The target is a type II toxin-antitoxin system HigB family toxin from Cyanophyceae.

Target sequence: MHLISVGKLIKAAAQYPNTVEIVKNFAKKVENSNWRNLIDVQADYPSAEAVGRFTVFNIKGNRYRLILAIDYESQVASFKYFLNHADYSKDEWKNDPHY

Starting antibody Fv, numbered sequentially along each chain: VH: EVQLQQSGAELVKPGASVKLSCTASGFDDDDGYTHWVKQRPEQGLEWIGRINILLGTTKYDPKFQGKATITADTSSNTAYLQLSSLTSEDTAVYYCARDDLMGYWGQGTTLTVSS VL: DIVLTQSQKFMSTSVGDRVSVTCKASQNVRDYLAWYQQKPGQSPKALIYSATNRYSGVPDRFTGSGSGTDFTLTISNVQSEDLAEYFCQQSFGLQITFGGGTKLEIK

In silico complex, binder last:
Amino acid sequence: MHLISVGKLIKAAAQYPNTVEIVKNFAKKVENSNWRNLIDVQADYPSAEAVGRFTVFNIKGNRYRLILAIDYESQVASFKYFLNHADYSKDEWKNDPHY
Amino acid sequence: EVQLQQSGAELVKPGASVKLSCTASGFDDDDGYTHWVKQRPEQGLEWIGRINILLGTTKYDPKFQGKATITADTSSNTAYLQLSSLTSEDTAVYYCARDDLMGYWGQGTTLTVSS
Amino acid sequence: DIVLTQSQKFMSTSVGDRVSVTCKASQNVRDYLAWYQQKPGQSPKALIYSATNRYSGVPDRFTGSGSGTDFTLTISNVQSEDLAEYFCQQSFGLQITFGGGTKLEIK
Repeated sequence: MHLISVGKLIKAAAQYPNTVEIVKNFAKKVENSNWRNLIDVQADYPSAEAVGRFTVFNIKGNRYRLILAIDYESQVASFKYFLNHADYSKDEWKNDPHY
Repeated sequence: EVQLQQSGAELVKPGASVKLSCTASGFDDDDGYTHWVKQRPEQGLEWIGRINILLGTTKYDPKFQGKATITADTSSNTAYLQLSSLTSEDTAVYYCARDDLMGYWGQGTTLTVSS
Repeated sequence: DIVLTQSQKFMSTSVGDRVSVTCKASQNVRDYLAWYQQKPGQSPKALIYSATNRYSGVPDRFTGSGSGTDFTLTISNVQSEDLAEYFCQQSFGLQITFGGGTKLEIK
């Protein structure tokens, strides 16, 4: 897949300790994947879930959430948010016009 | 100001290899892709592939698999295109282009493959 | 592969005219289509992205239209500096492909 805004993802993760390498490895996995649907995503990331038009991934267990917009037909994924548990639970990311 | 500066013209013999370079300056660190494009007279523009310079991940058009190898050096903000087993069909102008939509183009590098 | 066909390889026009360059995709690419201008001896320059959006600094006489399979670049009030070759390009899916180009000559 093509992953959009990888630099923004890395910068967002760098706000938190010991996240940058994990996020780079996640980004490499996305780019090397050809996910056709959520079932394919969940084969690689069993706890991934679709929430509205976004796909939410757990990073470092429940500490962080990584949010992508995945367009399976065009094979484009876009980085939207990287949030800790507290900020994710505020649901402010659901105000995104693409939600 | 954003710039893509490509390496100089190359004259090489059939069967050799060549490595072309593209150095970016003035771009944000979060820019994702550097693309390579081949242009021949009468053949138009052909996408070779791209590298995510932050990750080192690549994709190629199947026509260039085995011919082209794209690499990058993040510390120098430079992408490379290596072409192997050169033939006259590899004589072309090669462009690098930056960002997801190829909004910025280098000046091009002329490669001539001749006996 | 997604094939982009520009049926007119060569077009001739006059300053002040309106000209349309067409591009047809072999399958639906939604709005994932761009237009480039290449003046003689120069690198390609981006004009239009997402079928209809002009890049910053592109004159508003350049208009992109269409979606799906049929796309048009319209140049109104053609200027002498518009002498160039025009290419469409699609970015739907993993592979990028270009149209064959349309050379615009100005009388």

All structures and binding outcomes here are predictions, with no experimental measurements behind them.

The first step pairs heavy L55G with light G93K. Heavy Leu55, in CDR-H2, rests against the target's helical residues Val6, Lys24, Ala27, Lys28 and Glu31, while light Gly93, in CDR-L3, hydrogen-bonds through its backbone to target His2 and Ser74. Carrying both, the binder is predicted to attach much less firmly. It finds no reliable position on the target, and either replacement could be responsible.

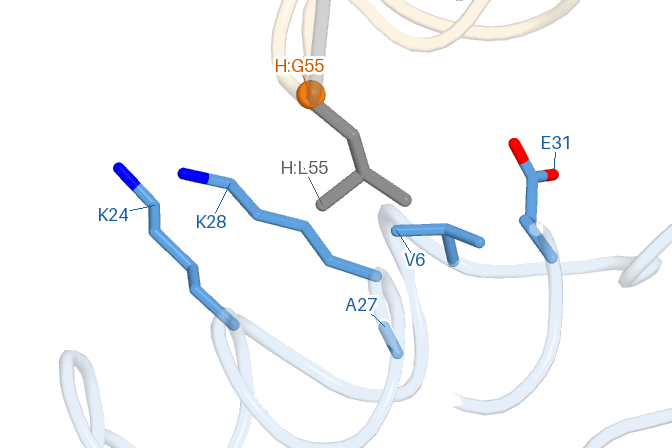
Heavy L55G, laid onto the earlier pose, beside target Val6, Lys24, Ala27, Lys28 and Glu31, with the old side chain gray, the new orange and target residues blue. These views use one predicted model apiece and draw its polar contacts as dashes; the discussion ignores those that don't recur across predictions.

Heavy L55S changes that same leucine alone. The variant is expected to lose a great deal of affinity, and its placement is again uncertain. Serine is probably too small and polar to cover target Val6, Ala27 and the lysines' hydrocarbon stems.

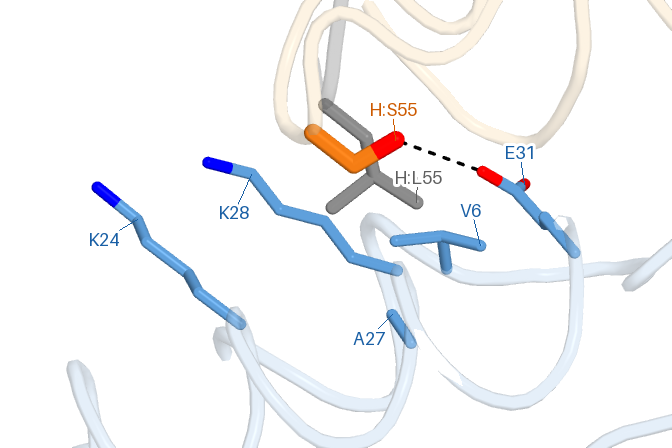
Heavy L55S near target Val6, Lys24, Ala27, Lys28 and Glu31.

Light F92I and L94F come together in CDR-L3. Phe92 lies against target Glu73 and Ser74; Leu94 touches target Met1 and Gln75 and bonds through its backbone to His2. The pair is a large predicted loss for binding. Light Ile92 only grazes its neighbors, Phe94 holds no lasting contact, and Gly93 loses its bond to target His2. The loop seems to loosen, despite a new hydrogen bond from light Tyr32 to target Ser74.

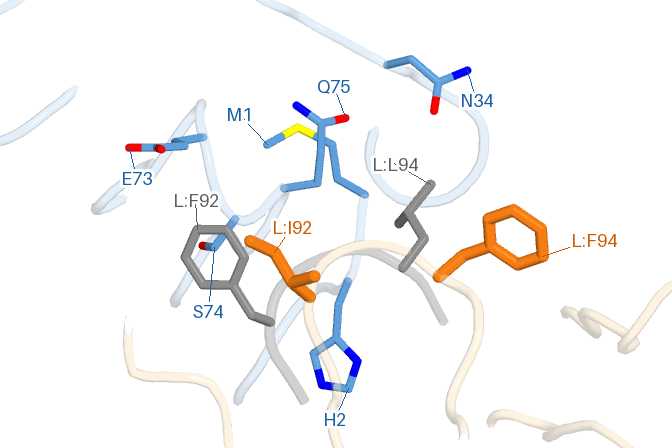
Light F92I and L94F with target Met1, His2, Asn34, Glu73, Ser74 and Gln75.

Light Y32R replaces a CDR-L1 tyrosine that leans on target Ser74. Carrying it, the binder is predicted to attach more firmly, and this becomes the running best. Arginine merely brushes target Ser74 and Val76, and light Arg30 gains a hydrogen bond to Ser74, while heavy Asn52 and light Gly93 lose theirs to target Glu31 and His2. These contacts hardly explain the gain; positive charge near target Asp71 and Glu73 may help.

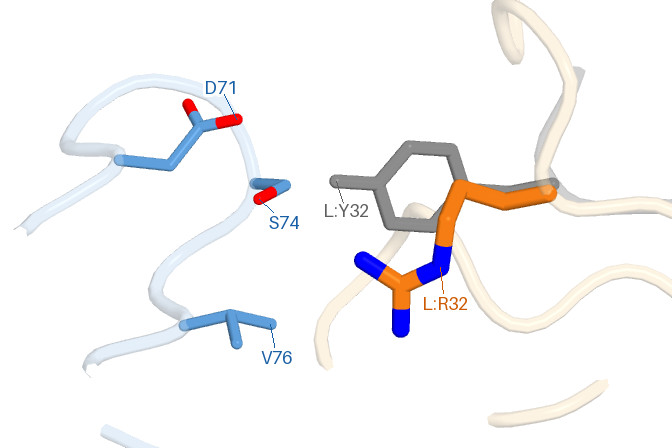
Light Y32R with target Asp71, Ser74 and Val76.

Light R30G removes the nearby arginine, which forms a salt bridge with target Asp71 and bonds to Ser74. The variant is expected to lose affinity. Glycine keeps neither contact, and although light Arg32 takes up Ser74, this apparently does not replace the charge pair.

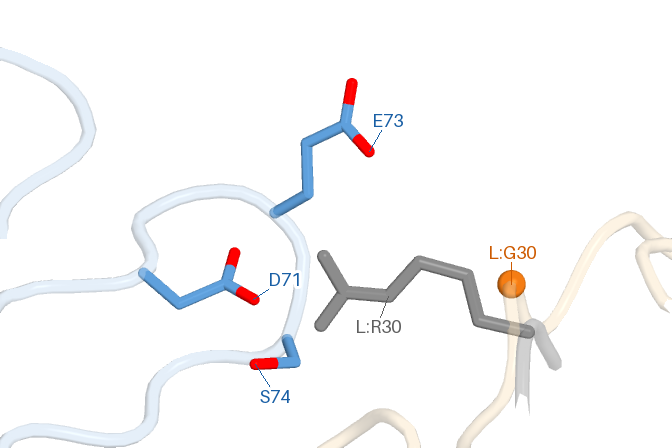
Light R30G with target Asp71, Glu73 and Ser74.

Heavy L55F puts an aromatic ring where leucine meets the target's helices. It is a large loss for modelled binding, with no dependable placement. Hydrophobicity alone seems insufficient, perhaps because a flat ring fits this space poorly.

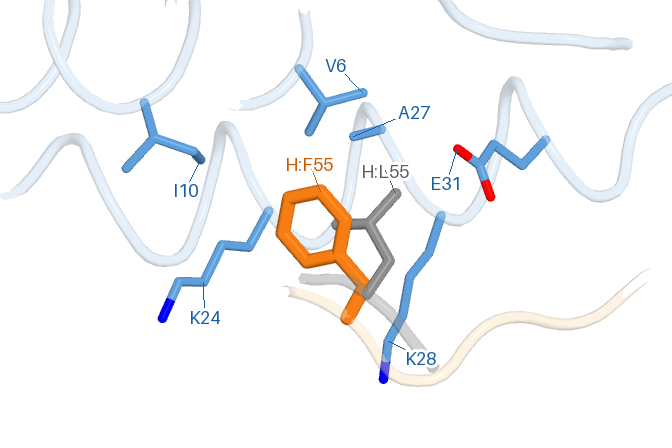
Heavy L55F among target Val6, Ile10, Lys24, Ala27, Lys28 and Glu31.

Heavy T57E alters a CDR-H2 threonine that touches target Lys28 and Glu31 and hydrogen-bonds to the latter. Carrying it, the binder is predicted to attach far less firmly. Glutamate still touches both, but bonds to target Asn32 instead. The likely cost is trading a hydroxyl donor for a negative charge beside Glu31.

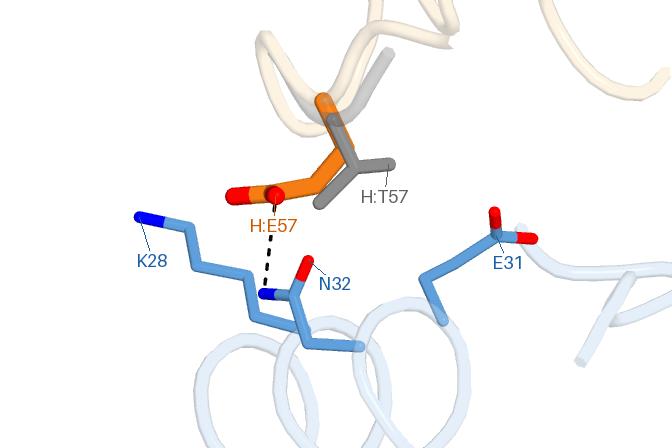
Heavy T57E with target Lys28, Glu31 and Asn32.

Heavy L54Y enlarges a CDR-H2 residue that touches target Val6. The variant is expected to lose affinity. Tyrosine also reaches target Gly7 and Ile10, but heavy Asp29 takes over target Lys8 from heavy Asp30, and light Leu94 leaves target Gln75. The ring may gain its contacts by shifting the rest of the binder.

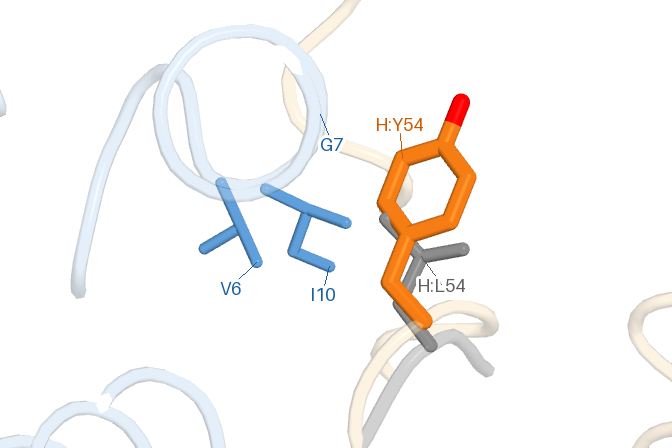
Heavy L54Y with target Val6, Gly7 and Ile10.

Heavy L55Y brings a hydroxyl-bearing ring to leucine's site between target Val6 and Ala27. It is a large predicted loss for binding. The complex is poorly defined, as with phenylalanine, which again suggests a mismatch of shape.

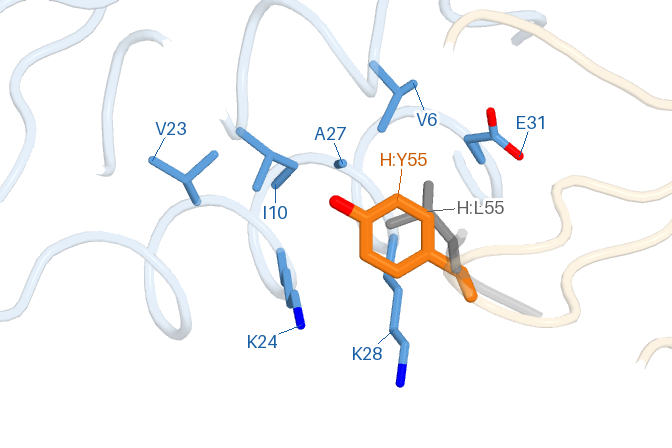
Heavy L55Y among target Val6, Ile10, Val23, Lys24, Ala27, Lys28 and Glu31.

Heavy L55N offers the same helical patch an amide of roughly leucine's size. Carrying it, the binder is predicted to attach much less firmly, and no convincing arrangement emerges. The site appears to need a nonpolar surface as well as suitable dimensions.

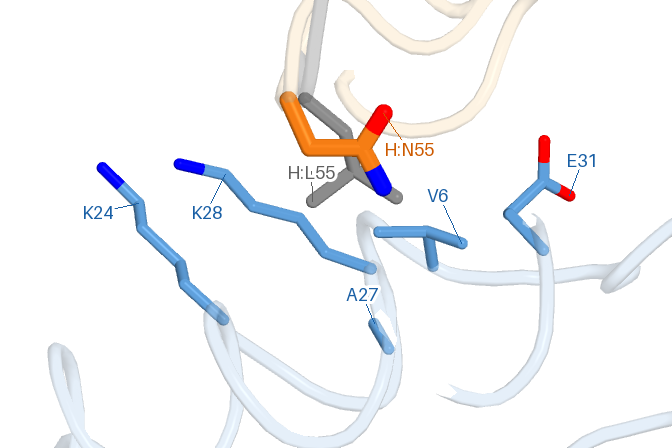
Heavy L55N, laid onto the earlier pose, with target Val6, Lys24, Ala27, Lys28 and Glu31.

The next step combines heavy L54H and D100E. Leu54 touches target Val6, and Asp100, in CDR-H3, touches target Ile4. The variant is expected to lose considerable affinity. Heavy His54 extends to target Gly7 and Ile10, and heavy Glu100 adds a hydrogen bond to target His2, but heavy Asp30 and Thr57 leave target Lys8 and Lys28. The shift resembles that with tyrosine, though the two replacements' effects cannot be separated.

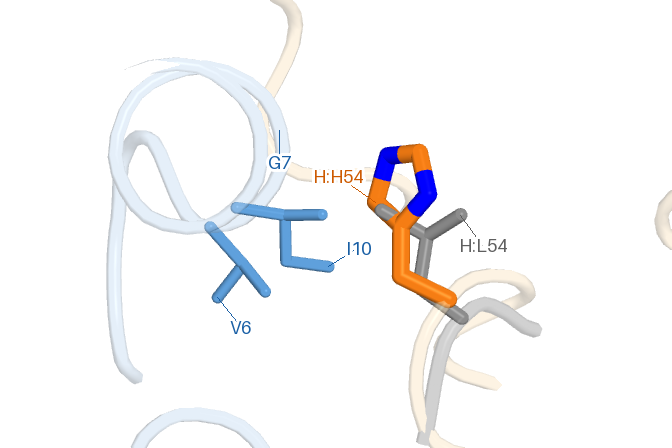
Heavy L54H with target Val6, Gly7 and Ile10.

Heavy Y33H arrives with light N53S. Tyr33, in CDR-H1, contacts target His2, Leu3 and Glu31, hydrogen-bonding to Glu31 and the Leu3 backbone; Asn53, in CDR-L2, has no persistent target contact. The pair is a predicted gain for binding and joins the running best. Heavy His33 keeps target His2 and the Glu31 bond, while heavy Arg50 now lies against His2 and bonds to the target's Met1 backbone. The smaller ring may let the arginine settle closer. Light Ser53 stays clear of the target, but neither replacement is tested alone.

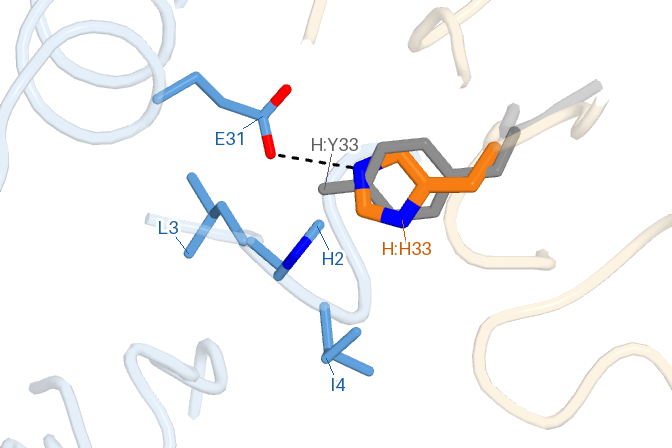
Heavy Y33H with target His2, Leu3, Ile4 and Glu31.

Light L94Q makes polar the residue that touches target Gln75 and bonds through its backbone to His2. Carrying it, the binder is predicted to attach with about equal firmness, so the running best stands. Glutamine only skims target Asn34 and Gln75, suggesting that leucine's contacts here contribute little.

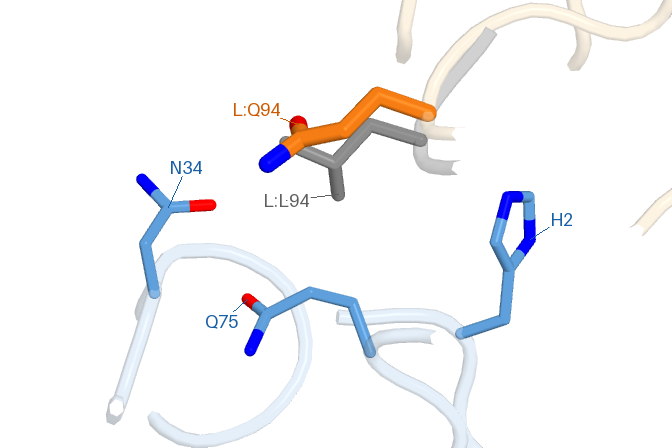
Light L94Q with target His2, Asn34 and Gln75.

Heavy D31S is paired with light L94I. Asp31, in CDR-H1, lightly touches the target from Leu3 through Val6, while Leu94 meets target His2 and Gln75. The variant is expected to keep roughly the affinity of the running best and is not carried forward. Heavy Ser31 meets target Ile4 and bonds to the Ser5 backbone, and light Ile94 preserves leucine's contacts. The added bond brings no evident net benefit.

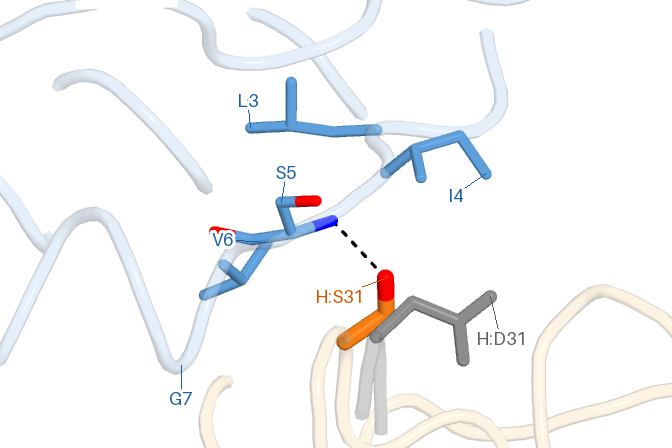
Heavy D31S with target Leu3, Ile4, Ser5, Val6 and Gly7.

Heavy L55W sets the largest side chain into leucine's place against the target's helices. It is a large loss for computed binding, leaving the binder's position unresolved. As with the other rings, crowding is a plausible cause.

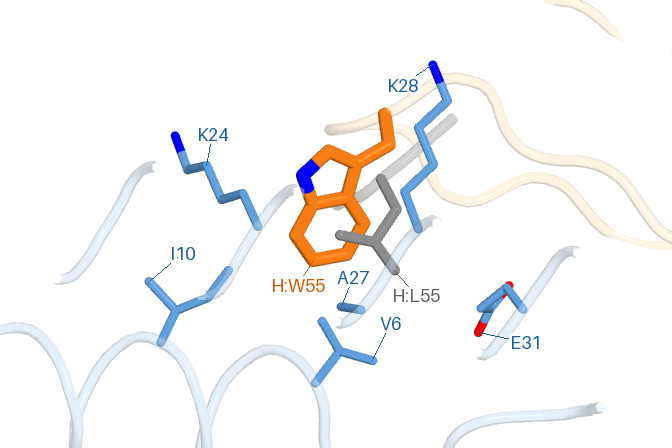
Heavy L55W among target Val6, Ile10, Lys24, Ala27, Lys28 and Glu31.

Heavy T57D puts a short acid in place of the threonine that meets target Lys28 and Glu31. Carrying it, the binder is predicted to attach far less firmly. Aspartate just grazes target Asn32, heavy Leu55 leaves target Glu31, and heavy Arg50 loses its Met1 bond and His2 packing. Repulsion from Glu31 would account for both acids tried here.

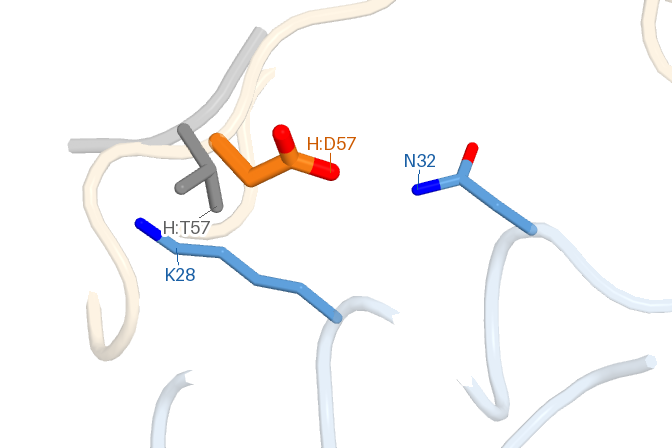
Heavy T57D with target Lys28 and Asn32, the old binder laid onto the new pose.

Light F92M replaces the ring lying against target Glu73 and Ser74. The variant is expected to gain affinity and becomes the running best. Methionine keeps both contacts, light Arg32 settles against target Ser74, and heavy Asp30 gains a backbone hydrogen bond to target Val6. A flexible, unbranched chain may follow this loop better than a ring or the branched isoleucine, though isoleucine was never tried alone.

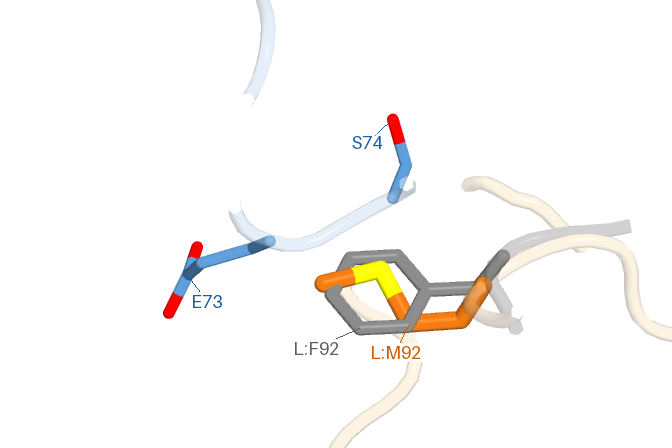
Light F92M with target Glu73 and Ser74.

The best design overall carries heavy Y33H with light Y32R, N53S and F92M. It has a confidently modelled interface and is predicted to bind far better than the start.

Final sequence: VH: EVQLQQSGAELVKPGASVKLSCTASGFDDDDGHTHWVKQRPEQGLEWIGRINILLGTTKYDPKFQGKATITADTSSNTAYLQLSSLTSEDTAVYYCARDDLMGYWGQGTTLTVSS VL: DIVLTQSQKFMSTSVGDRVSVTCKASQNVRDRLAWYQQKPGQSPKALIYSATSRYSGVPDRFTGSGSGTDFTLTISNVQSEDLAEYFCQQSMGLQITFGGGTKLEIK

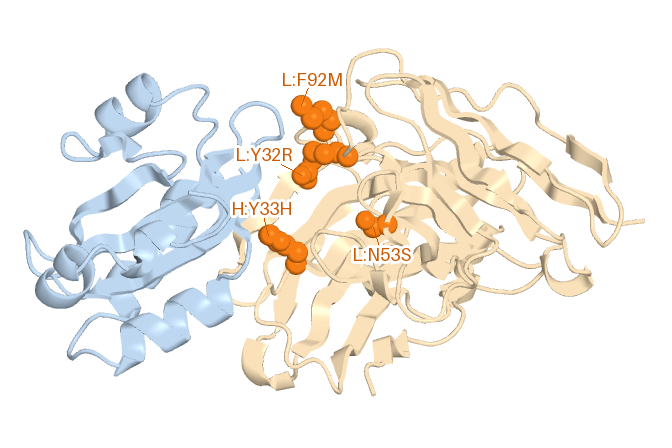
The final complex, target pale blue and binder pale orange, with side chains that differ from the start as orange spheres.

Against this target, the predictions favor leucine at heavy 55, covering target Val6, Ala27 and Lys28; every smaller, polar or aromatic alternative tried fares far worse. Leucine also suits heavy 54, where rings add contacts without improving predicted binding. Target Glu31 is best met by hydrogen-bond donors and positive charge, here heavy His33, Arg50 and Thr57, with His33 and Arg50 also holding target His2. Around target Asp71, Glu73 and Ser74, the predictions favor arginines at light 30 and 32 and a flexible methionine at light 92, while light 94 tolerates glutamine or isoleucine. The changes to avoid are replacing heavy Leu55, putting an acid at heavy 57 and removing the salt bridge from light Arg30.